# Substitutions in a Minibinder Against Ribosome-Binding Factor A

The target was bacterial ribosome-binding factor A.

Target sequence: MSHRRERVARDLRNRLAQIIEQRVEDPRLRGVTITGVKASADFSYLRVFFRTLGDREQATQAFNQAKPFIRRCLGDGSRLRRVPELDFRIDKSLDSAARIDEILKELETQRAASRSGAGRPGEDEEEPA

Starting binder sequence: PPGEPDWTPAEIARKLAAIEAFLEYLLRKQRRGEPWSPADEREKARHLRVFGQIKRQRARAAQ

Predicted complex (target, then binder):
């Protein structure tokens, strides 16, 4: 466990994002973002986390079908002795983070409404667009 | 930077789930008109500190 492993993993994450954006022409991967990677100690294995604006199941299928091509692209520009195995996983933490932001906005809005007399139609409250 | 956490994606997911669950609890209390206790306020502050740490870690990883 080291800063070197983290730096190499970050570099591989960036390379993977470029390959997927520039070299993979599967419409199921449009709107996909690589959000992080976790490497095994010997870099034989990378768990690659992603999010998508589209269908999660179809994106996962597309990654699995494109995996040999993606690994080949990674090897062409890599200084690794061998190309790691790739395990593409949905980043479920972004669902929770988005929900947290929504709850926080709701809590603040309800507190403001309670201070100003909750239940009035919004005529007397100026909300920026 | 020294002292900042460097959590794995799995640890981040667990922490975000715990934060979400606690904020849902607060939202339910507020919707019922039930006031927050001083302990609720302290726990909210603790969870939001962790949420901020997660966001900073993600920003570092995006560089």
């Amino acid at each position: 466990m080291s800063h070197r492993r983290e730096r190499v993993a970050r570099d591989l994450r960036n390379r993977l994002a470029q390959i997927i954006e520039q070299r993979v022409e599967d419409p199921r991967l449009r709107g996909v973002t690589i959000t992080g990677v976790k490497a095994s100690a010997d870099f034989s294995y990378l768990r690659v986390f992603f999010r998508t604006l589209g269908d999660r199941e179809q994106a996962t299928q597309a990654f699995n079908q494109a995996k040999p091509f993606i690994r080949r692209c990674l090897g062409d520009g890599s200084r690794l002795r061998r190309v790691p195995e790739l395990d593409f996983r949905i980043d479920k933490s972004l669902d929770s983070a988005a929900r947290i932001d929504e709850i926080l906005k709701e809590l603040e809005t309800q507190r403001a409404a309670s201070r100003s007399g909750a239940g009035r139609p919004g005529e007397d409250e100026e909300e920026p667009a | 930077p020294p002292g900042e956490p460097d959590w794995t994606p799995a640890e981040i997911a667990r922490k975000l789930a715990a934060i979400e669950a606690f904020l849902e609890y607060l939202l339910r209390k507020q919707r019922r008109g039930e006031p927050w206790s001083p302990a609720d306020e302290r726990e909210k502050a603790r969870h939001l500190r962790v949420f901020g740490q997660i966001k900073r870690q993600r920003a570092r990883a995006a560089q």

All structures and binding outcomes described here were computed, and none was measured.

## Trial 1

Binder Trp7 was changed to Phe and Ala13 to Ile. Trp7, in a loop, had no stable contact with the target, while Ala13, in helix 1, only grazed target Ser93.

The pair was predicted to be helpful, and the variant became the incumbent, the design to beat. The pose shifted, and Ile13 rested against target Phe49 and Asp91, while Phe7 remained unengaged. The larger hydrophobic side chain probably reached a surface that alanine could not, although neither substitution was tested alone.

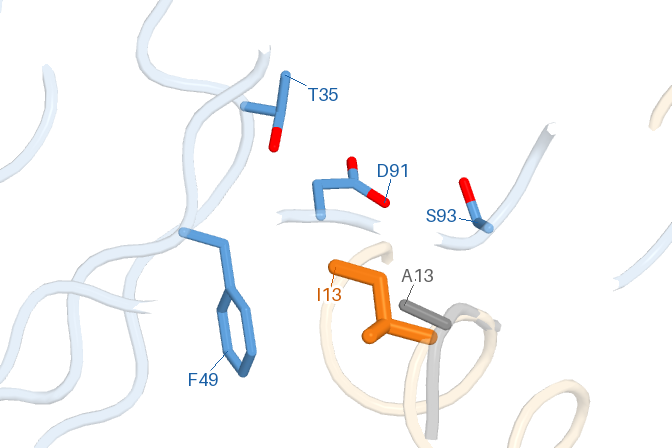
Ala13 to Ile near target Phe49, Asp91 and Ser93, with the old binder laid onto the new pose, the old side chain gray, the new one orange and target residues blue. Throughout, dashed lines are the polar contacts of just the one model drawn; the text follows the consensus of the predictions, so the two can differ.

## Trial 2

The binder substitutions were Glu24 to Trp in helix 1 and Lys44 to Arg in helix 2. Glu24 had formed a salt bridge with target Arg99 and touched target Ile103, and Lys44 had paired with target Glu123.

The variant ranked worse and was discarded. It could not be placed reliably on the target, so its contacts were unknown. Losing the negative charge beside Arg99 was a plausible cost, since the change at position 44 conserved charge.

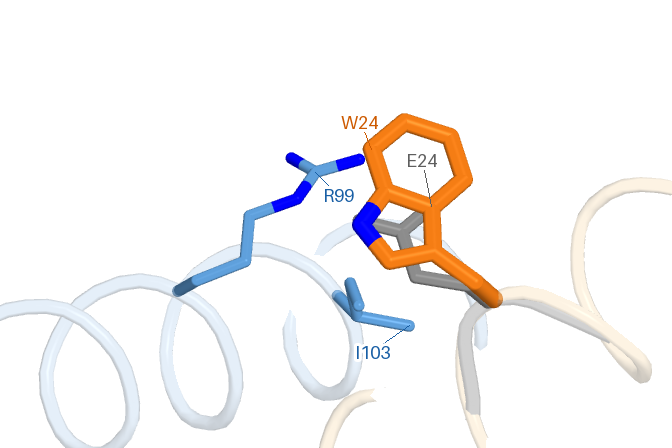
Glu24 to Trp, laid onto the earlier pose, beside target Arg99 and Ile103.

## Trial 3

In binder helix 1, Leu23 was changed to Tyr and Leu27 to Val. Leu23 had nestled among target Ile100, Ile103 and Leu104, and Leu27 among target Ile103, Glu106 and Leu107.

The calculation strongly disfavored the pair and gave no dependable pose. Tyrosine may have been too bulky and polar for its aliphatic surroundings, or valine, which also forms helices less readily than leucine, too short to reach its neighbors.

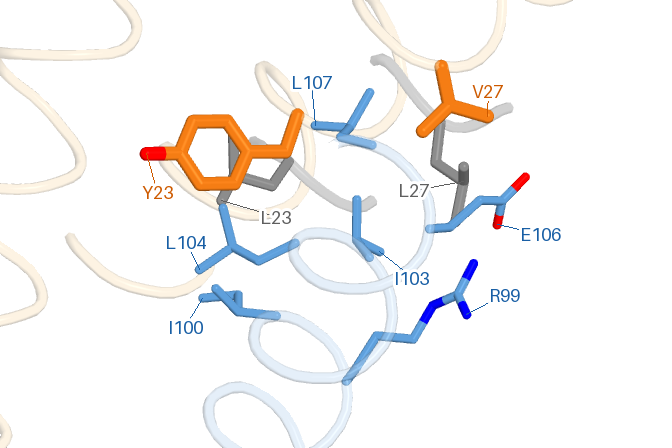
Leu23 to Tyr and Leu27 to Val, with target Ile100, Ile103, Leu104 and Leu107.

## Trial 4

This trial combined Ile19 to Thr with Glu20 to Ala in binder helix 1. Both original residues had touched target Ile100, and Glu20 had also lain against target Arg99 and hydrogen-bonded to target Ser96.

The pair was predicted to be harmless but brought no gain, so the incumbent stayed. Thr19 still met Ile100, and Ala20 met Ser96 and Ile100. The hydrogen bond thus appeared dispensable, unless the two substitutions offset each other.

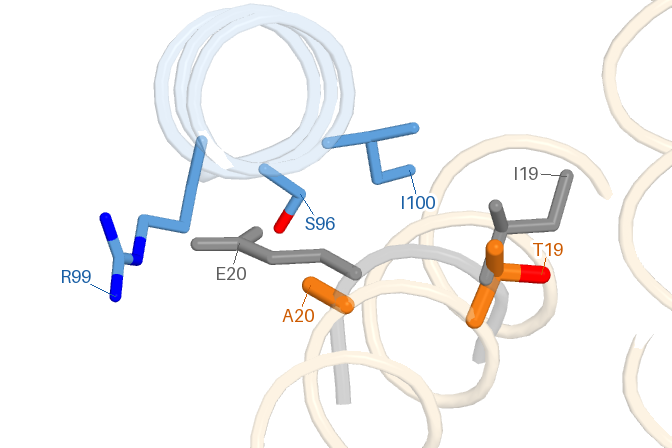
Glu20 to Ala and Ile19 to Thr, with target Ser96, Arg99 and Ile100.

## Trial 5

Ile12 to Lys was paired with Glu24 to Trp, both in binder helix 1. Ile12 had brushed target Ser93, while Glu24 had bridged to target Arg99 and touched target Ile103.

The variant came out behind in the prediction. In a shifted pose, Lys12 had no lasting contact, and Trp24 kept only Ile103. Binder Glu20 took over the salt bridge, but binder Ile13 left target Phe49 and Asp91. This second setback involving Trp24 suggested, without proving, that glutamate suited the position better.

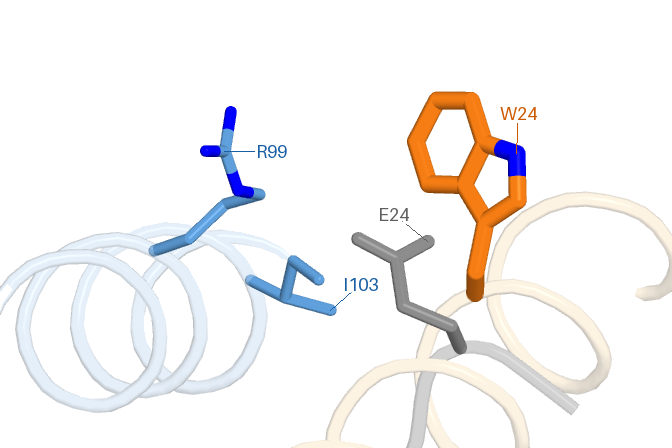
Glu24 to Trp, with target Arg99 and Ile103.

## Trial 6

Binder helix 1 received Ala10 to Ser and Leu16 to Asp. Ala10 had rested on target Phe49, and Leu16 on target Ser93.

Predicted affinity was lower. The binder moved, bringing Asp16 against target Ser96 and Ile100. Binder Pro9 now reached Phe49, but Ser10 and Ile13 lost their hold on it. Both substitutions made nonpolar positions polar, and stripping water from a carboxylate beside Ile100 may have been costly.

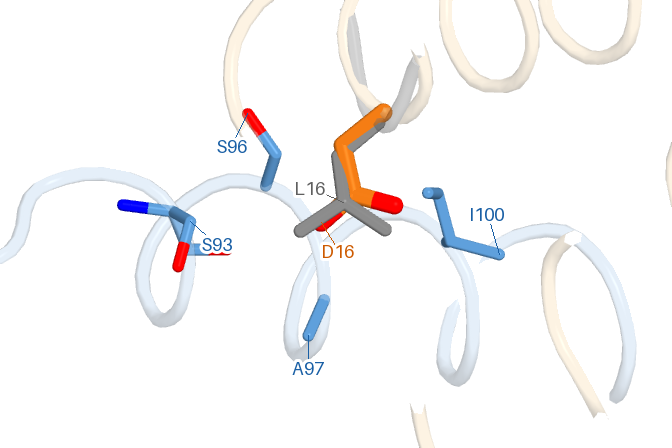
Leu16 to Asp near target Ser93, Ser96 and Ile100, with the old binder laid onto the new pose.

## Trial 7

The binder substitutions were Gln30 to Pro in helix 1 and Leu48 to Ala in helix 2. Gln30 had contacted target Gln110, and Leu48 had leaned on target Leu104.

The variant ranked far worse, and its placement was uncertain. Proline lacks the backbone NH used in helical hydrogen bonds and may have distorted helix 1, while alanine probably left Leu104 less covered. Either could have accounted for the loss.

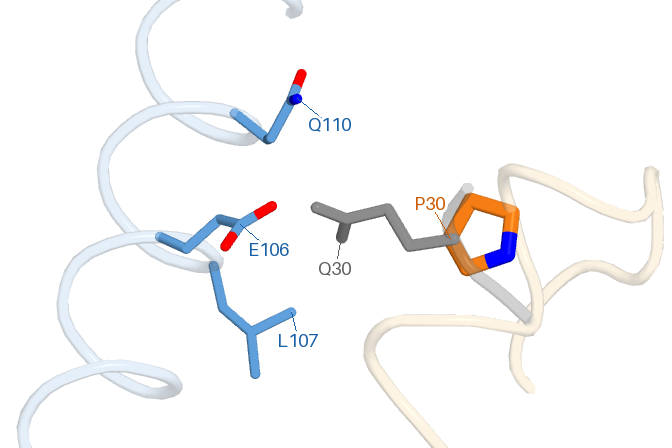
Gln30 to Pro, laid onto the earlier pose, near target Glu106, Leu107 and Gln110.

## Trial 8

Leu16 to Ala was combined with Glu20 to Arg in binder helix 1. Leu16 had touched target Ser93, and Glu20 had lain across target Ser96, Arg99 and Ile100, hydrogen-bonding to the serine.

The pair was predicted to be harmful, and no trustworthy pose emerged. Because removal of Glu20 had been tolerated in trial 4, likelier causes were a new positive charge near Arg99 or the smaller hydrophobic surface at position 16.

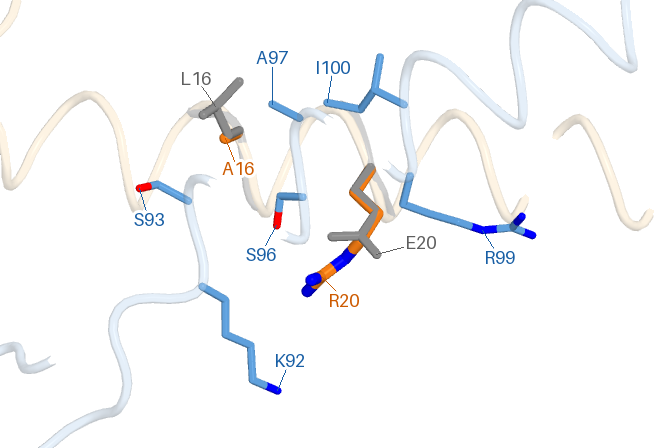
Glu20 to Arg and Leu16 to Ala, laid onto the earlier pose, with target Ser93, Ser96, Arg99 and Ile100.

## Trial 9

Binder Leu27 was changed to Ile and Phe51 to Tyr. Leu27 had met target Ile103, Glu106 and Leu107, while Phe51, in helix 2, had covered target Ala97, Ile100, Asp101 and Leu104.

The variant came out ahead in the prediction, and both substitutions joined the incumbent. Ile27 kept the same neighbors. Tyr51 stayed against Ile100 and Leu104 and added hydrogen bonds to Asp101 and the backbone of Ala97. These bonds offered the likeliest explanation, though Ile27 may have contributed. The gain came despite binder Arg31 approaching the like-charged target Arg99.

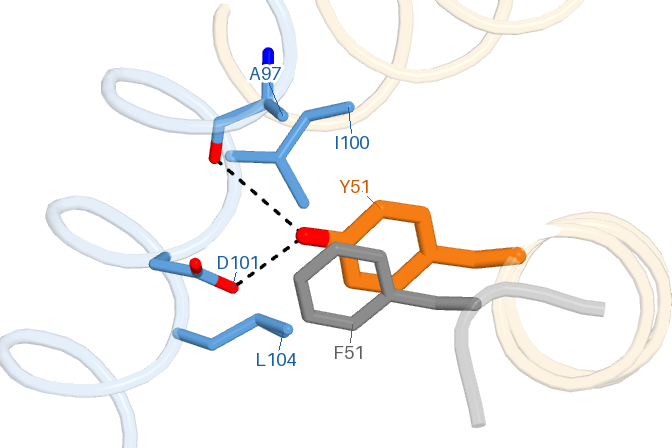
Phe51 to Tyr among target Ala97, Ile100, Asp101 and Leu104.

## Trial 10

In binder helix 1, Ala17 to Gln accompanied Ile27 to Tyr. Ala17 had only skimmed target Ser96, whereas Ile27 had sat against target Ile103, Glu106 and Leu107.

The calculation disfavored the pair. The pose shifted, Gln17 remained marginal, and Tyr27 lost Ile103. Binder Arg31 lost a salt bridge with target Glu106, although binder Glu41 gained one with target Arg111. The aromatic ring probably fitted this site less well than an aliphatic side chain.

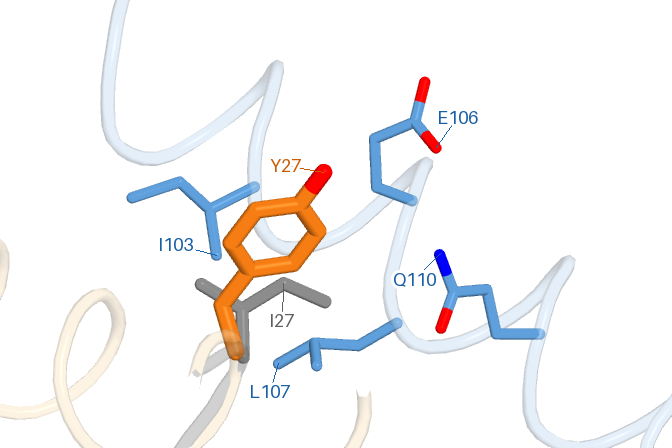
Ile27 to Tyr near target Ile103, Glu106 and Leu107, with the old binder laid onto the new pose.

## Trial 11

This trial made the binder substitutions Ala17 to Phe and Glu24 to Arg. Ala17 had scarcely reached target Ser96, and Glu24 had paired with target Arg99 beside target Ile103.

The variant ranked worse. Phe17 found no stable partner, and Arg24 kept Ile103 but placed its positive charge close to Arg99. In the altered pose, binder Glu20 bridged to Arg99, and binder Ile13 left target Phe49 and Asp91. Repulsion was a reasonable explanation, in keeping with the earlier setbacks when Glu24 was replaced.

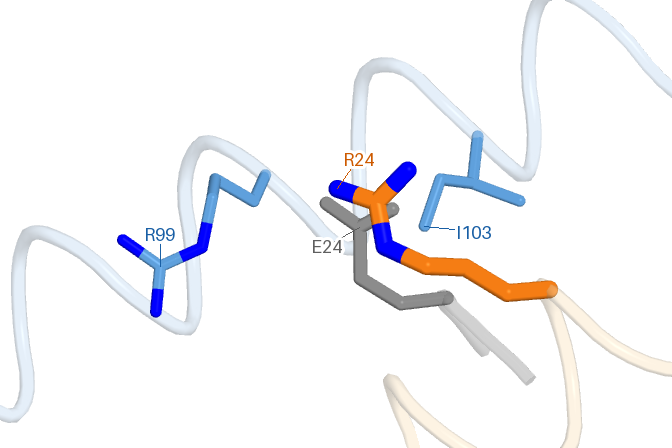
Glu24 to Arg, with target Arg99 and Ile103.

## Trial 12

Binder Ile13 was changed to Glu, and Ile27 back to Leu. Ile13 had lain on target Phe49 and Asp91, and Ile27 on target Ile103, Glu106 and Leu107.

Predicted affinity was lower than the incumbent's. Leu27 retained those neighbors, but the pose moved and Glu13 merely grazed target Lys92. A carboxylate was probably a poor match for an aromatic ring and another acid, although a cost from the reversion could not be excluded.

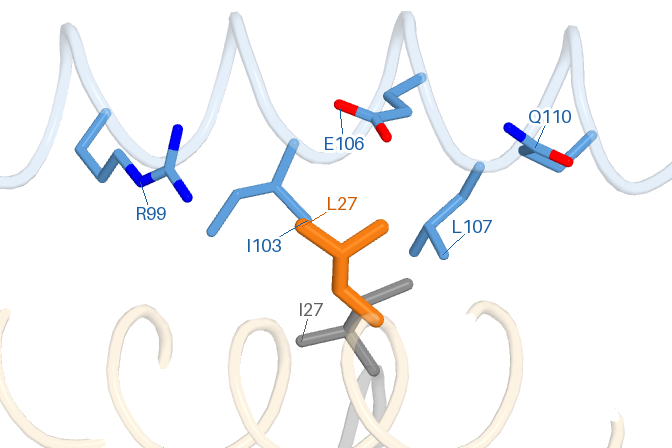
Ile27 to Leu, with target Ile103, Glu106 and Leu107.

## Trial 13

The binder substitutions were Ala10 to Val, early in helix 1, and Trp36 to Phe, in the loop between the helices. Ala10 had touched target Phe49, and Trp36 target Leu107.

The calculation strongly favored this variant, which became the incumbent. Val10 reached Gly36, Val37 and Lys38 as well as Phe49 on the target's strands. Phe36 kept Leu107, which binder Gln30 now also touched, while binder Glu11 came near the like-charged target Glu6. Valine's broader packing probably drove the gain, but its effect was not isolated.

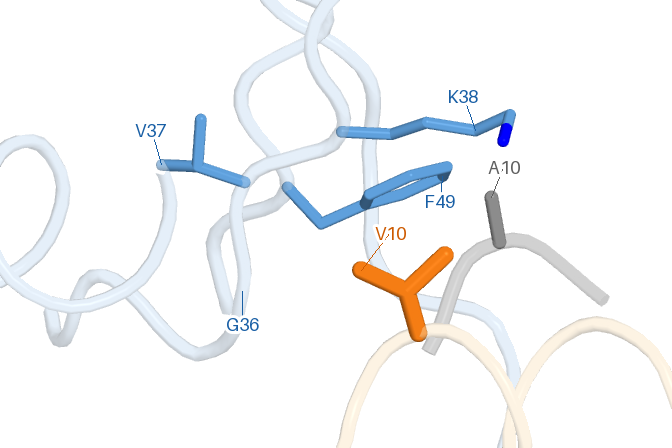
Ala10 to Val, with target Gly36, Val37, Lys38 and Phe49.

## Trial 14

Binder Ile19 was changed to Thr and Gln53 to Arg. Ile19 had rested on target Ile100, while Gln53, in helix 2, had no persistent target contact.

The pair was predicted to be harmful. Thr19 still touched Ile100, Arg53 remained unengaged, and binder Tyr51 added packing against target Ala97. These contacts did not explain the loss.

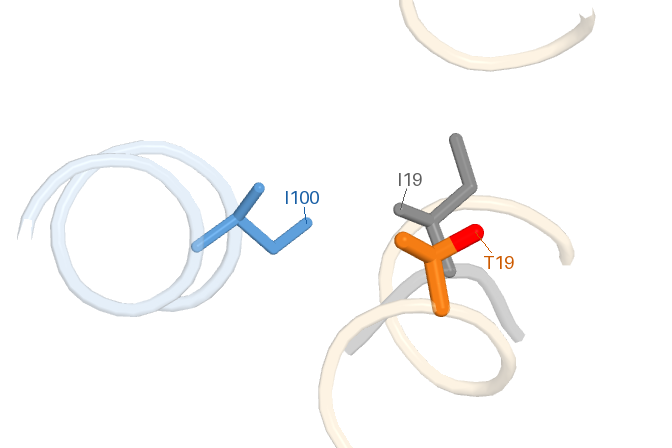
Ile19 to Thr beside target Ile100.

## Trial 15

Ile19 to Thr was next combined with Lys44 to Glu in the binder. Ile19 had contacted target Ile100, and Lys44 had lightly brushed target Leu107.

The variant came out behind in the prediction. Thr19 kept Ile100 and Glu44 formed a salt bridge with target Arg111, but binder Gln30 lost Leu107. The new ion pair may have been worth too little to offset poorer hydrophobic packing.

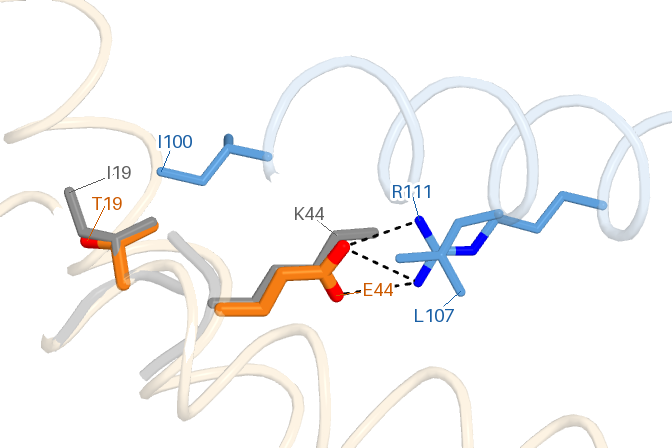
Lys44 to Glu and Ile19 to Thr, with target Ile100, Leu107 and Arg111.

## Trial 16

Two binder loop residues were changed, Thr8 to Ser and Ser37 to Thr. Thr8 had made glancing contact with target Glu6, and Ser37 had no regular partner on the target.

The variant ranked worse. Neither new residue engaged the target, and binder Glu11 no longer lay near Glu6. The contacts offered no clear reason for the decline.

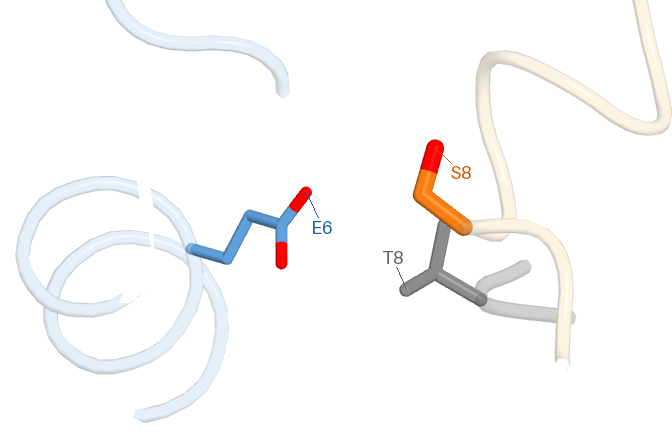
Thr8 to Ser, with target Glu6.

## Trial 17

This trial joined Ile19 to Thr with Arg49 to Ala in the binder. Ile19 had lain against target Ile100, whereas Arg49, in helix 2, had no stable contact.

Predicted affinity was lower. Thr19 kept its neighbor and Ala49 found none, while binder Phe36 lost target Leu107. Threonine's smaller nonpolar surface was a possible common cause in trials 14, 15 and 17. However, it was never tested alone, and it had been tolerated alongside Ala20 in an earlier background.

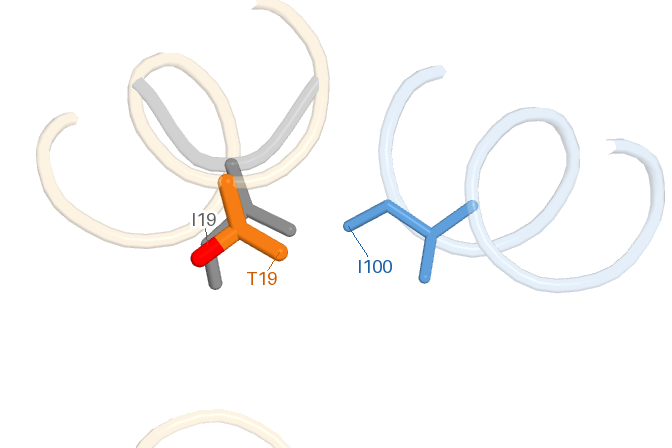
Ile19 to Thr, with target Ile100.

## Trial 18

At the start of binder helix 1, Pro9 was changed to His and Val10 to Asp. Pro9 had skimmed target Thr35 and Gly36, and Val10 had covered target Gly36, Val37, Lys38 and Phe49.

The variant ranked far worse. His9 hydrogen-bonded to target Thr35 and Asp91 and touched Phe49, while Asp10 retained only Lys38, with which it formed a salt bridge. The new polar bonds apparently could not replace valine's packing. Together with trials 6 and 13, this suggested a nonpolar preference at position 10.

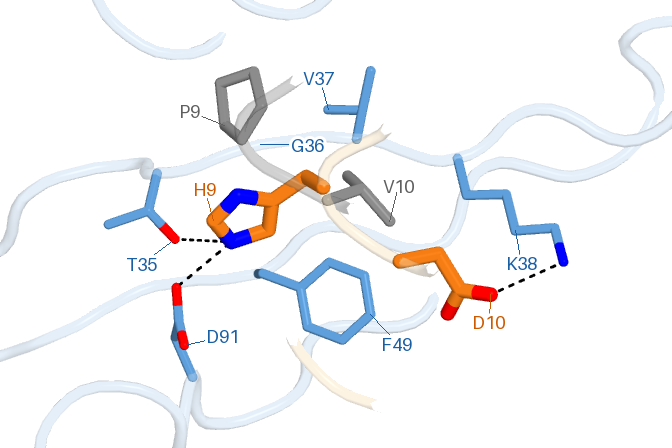
Val10 to Asp and Pro9 to His, with target Thr35, Gly36, Val37, Lys38, Phe49 and Asp91.

## The final design and what the target favored

The best design came from trial 13 and ranked far better than the start, with a confidently predicted interface. It carried Trp7 to Phe, Ala10 to Val, Ala13 to Ile, Leu27 to Ile, Trp36 to Phe and Phe51 to Tyr.

Final binder sequence: PPGEPDFTPVEIIRKLAAIEAFLEYLIRKQRRGEPFSPADEREKARHLRVYGQIKRQRARAAQ

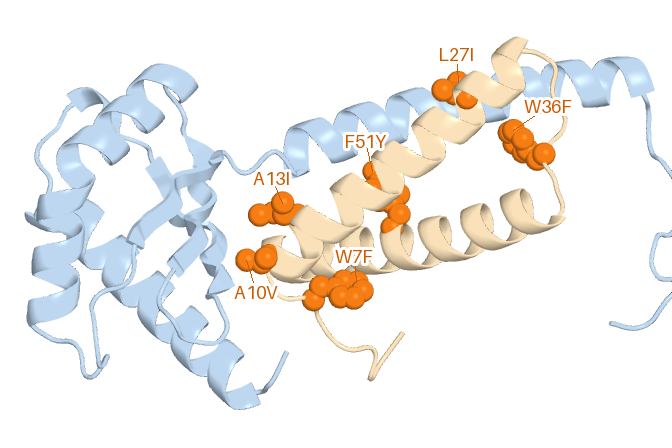
The final complex, with the target pale blue, the binder pale orange and side chains that differ from the start as orange spheres.

The predictions favored a binder that covered two target surfaces. Around target Phe49, they preferred branched hydrophobic side chains, as in binder Val10 and Ile13. Along the target helix bearing Ile100, Ile103, Leu104 and Leu107, they favored a nonpolar face made of binder Leu16, Ile19, Leu23, Ile27 and Leu48, edged by Phe36 and Gln30.

Polar groups seemed most useful when they supplemented this packing. Binder Tyr51 combined ring contact with hydrogen bonds to target Ala97 and Asp101, and binder Glu24 both touched target Ile103 and paired with target Arg99.

Because substitutions came in pairs, the features to avoid remained inferences. The predictions disfavored variants with polar or acidic residues at binder positions 10, 13 or 16, tyrosine at 23 or 27, arginine at 20 or 24, tryptophan at 24, or proline at 30 together with a shortened side chain at 48. New salt bridges did not rescue designs that gave up hydrophobic contact.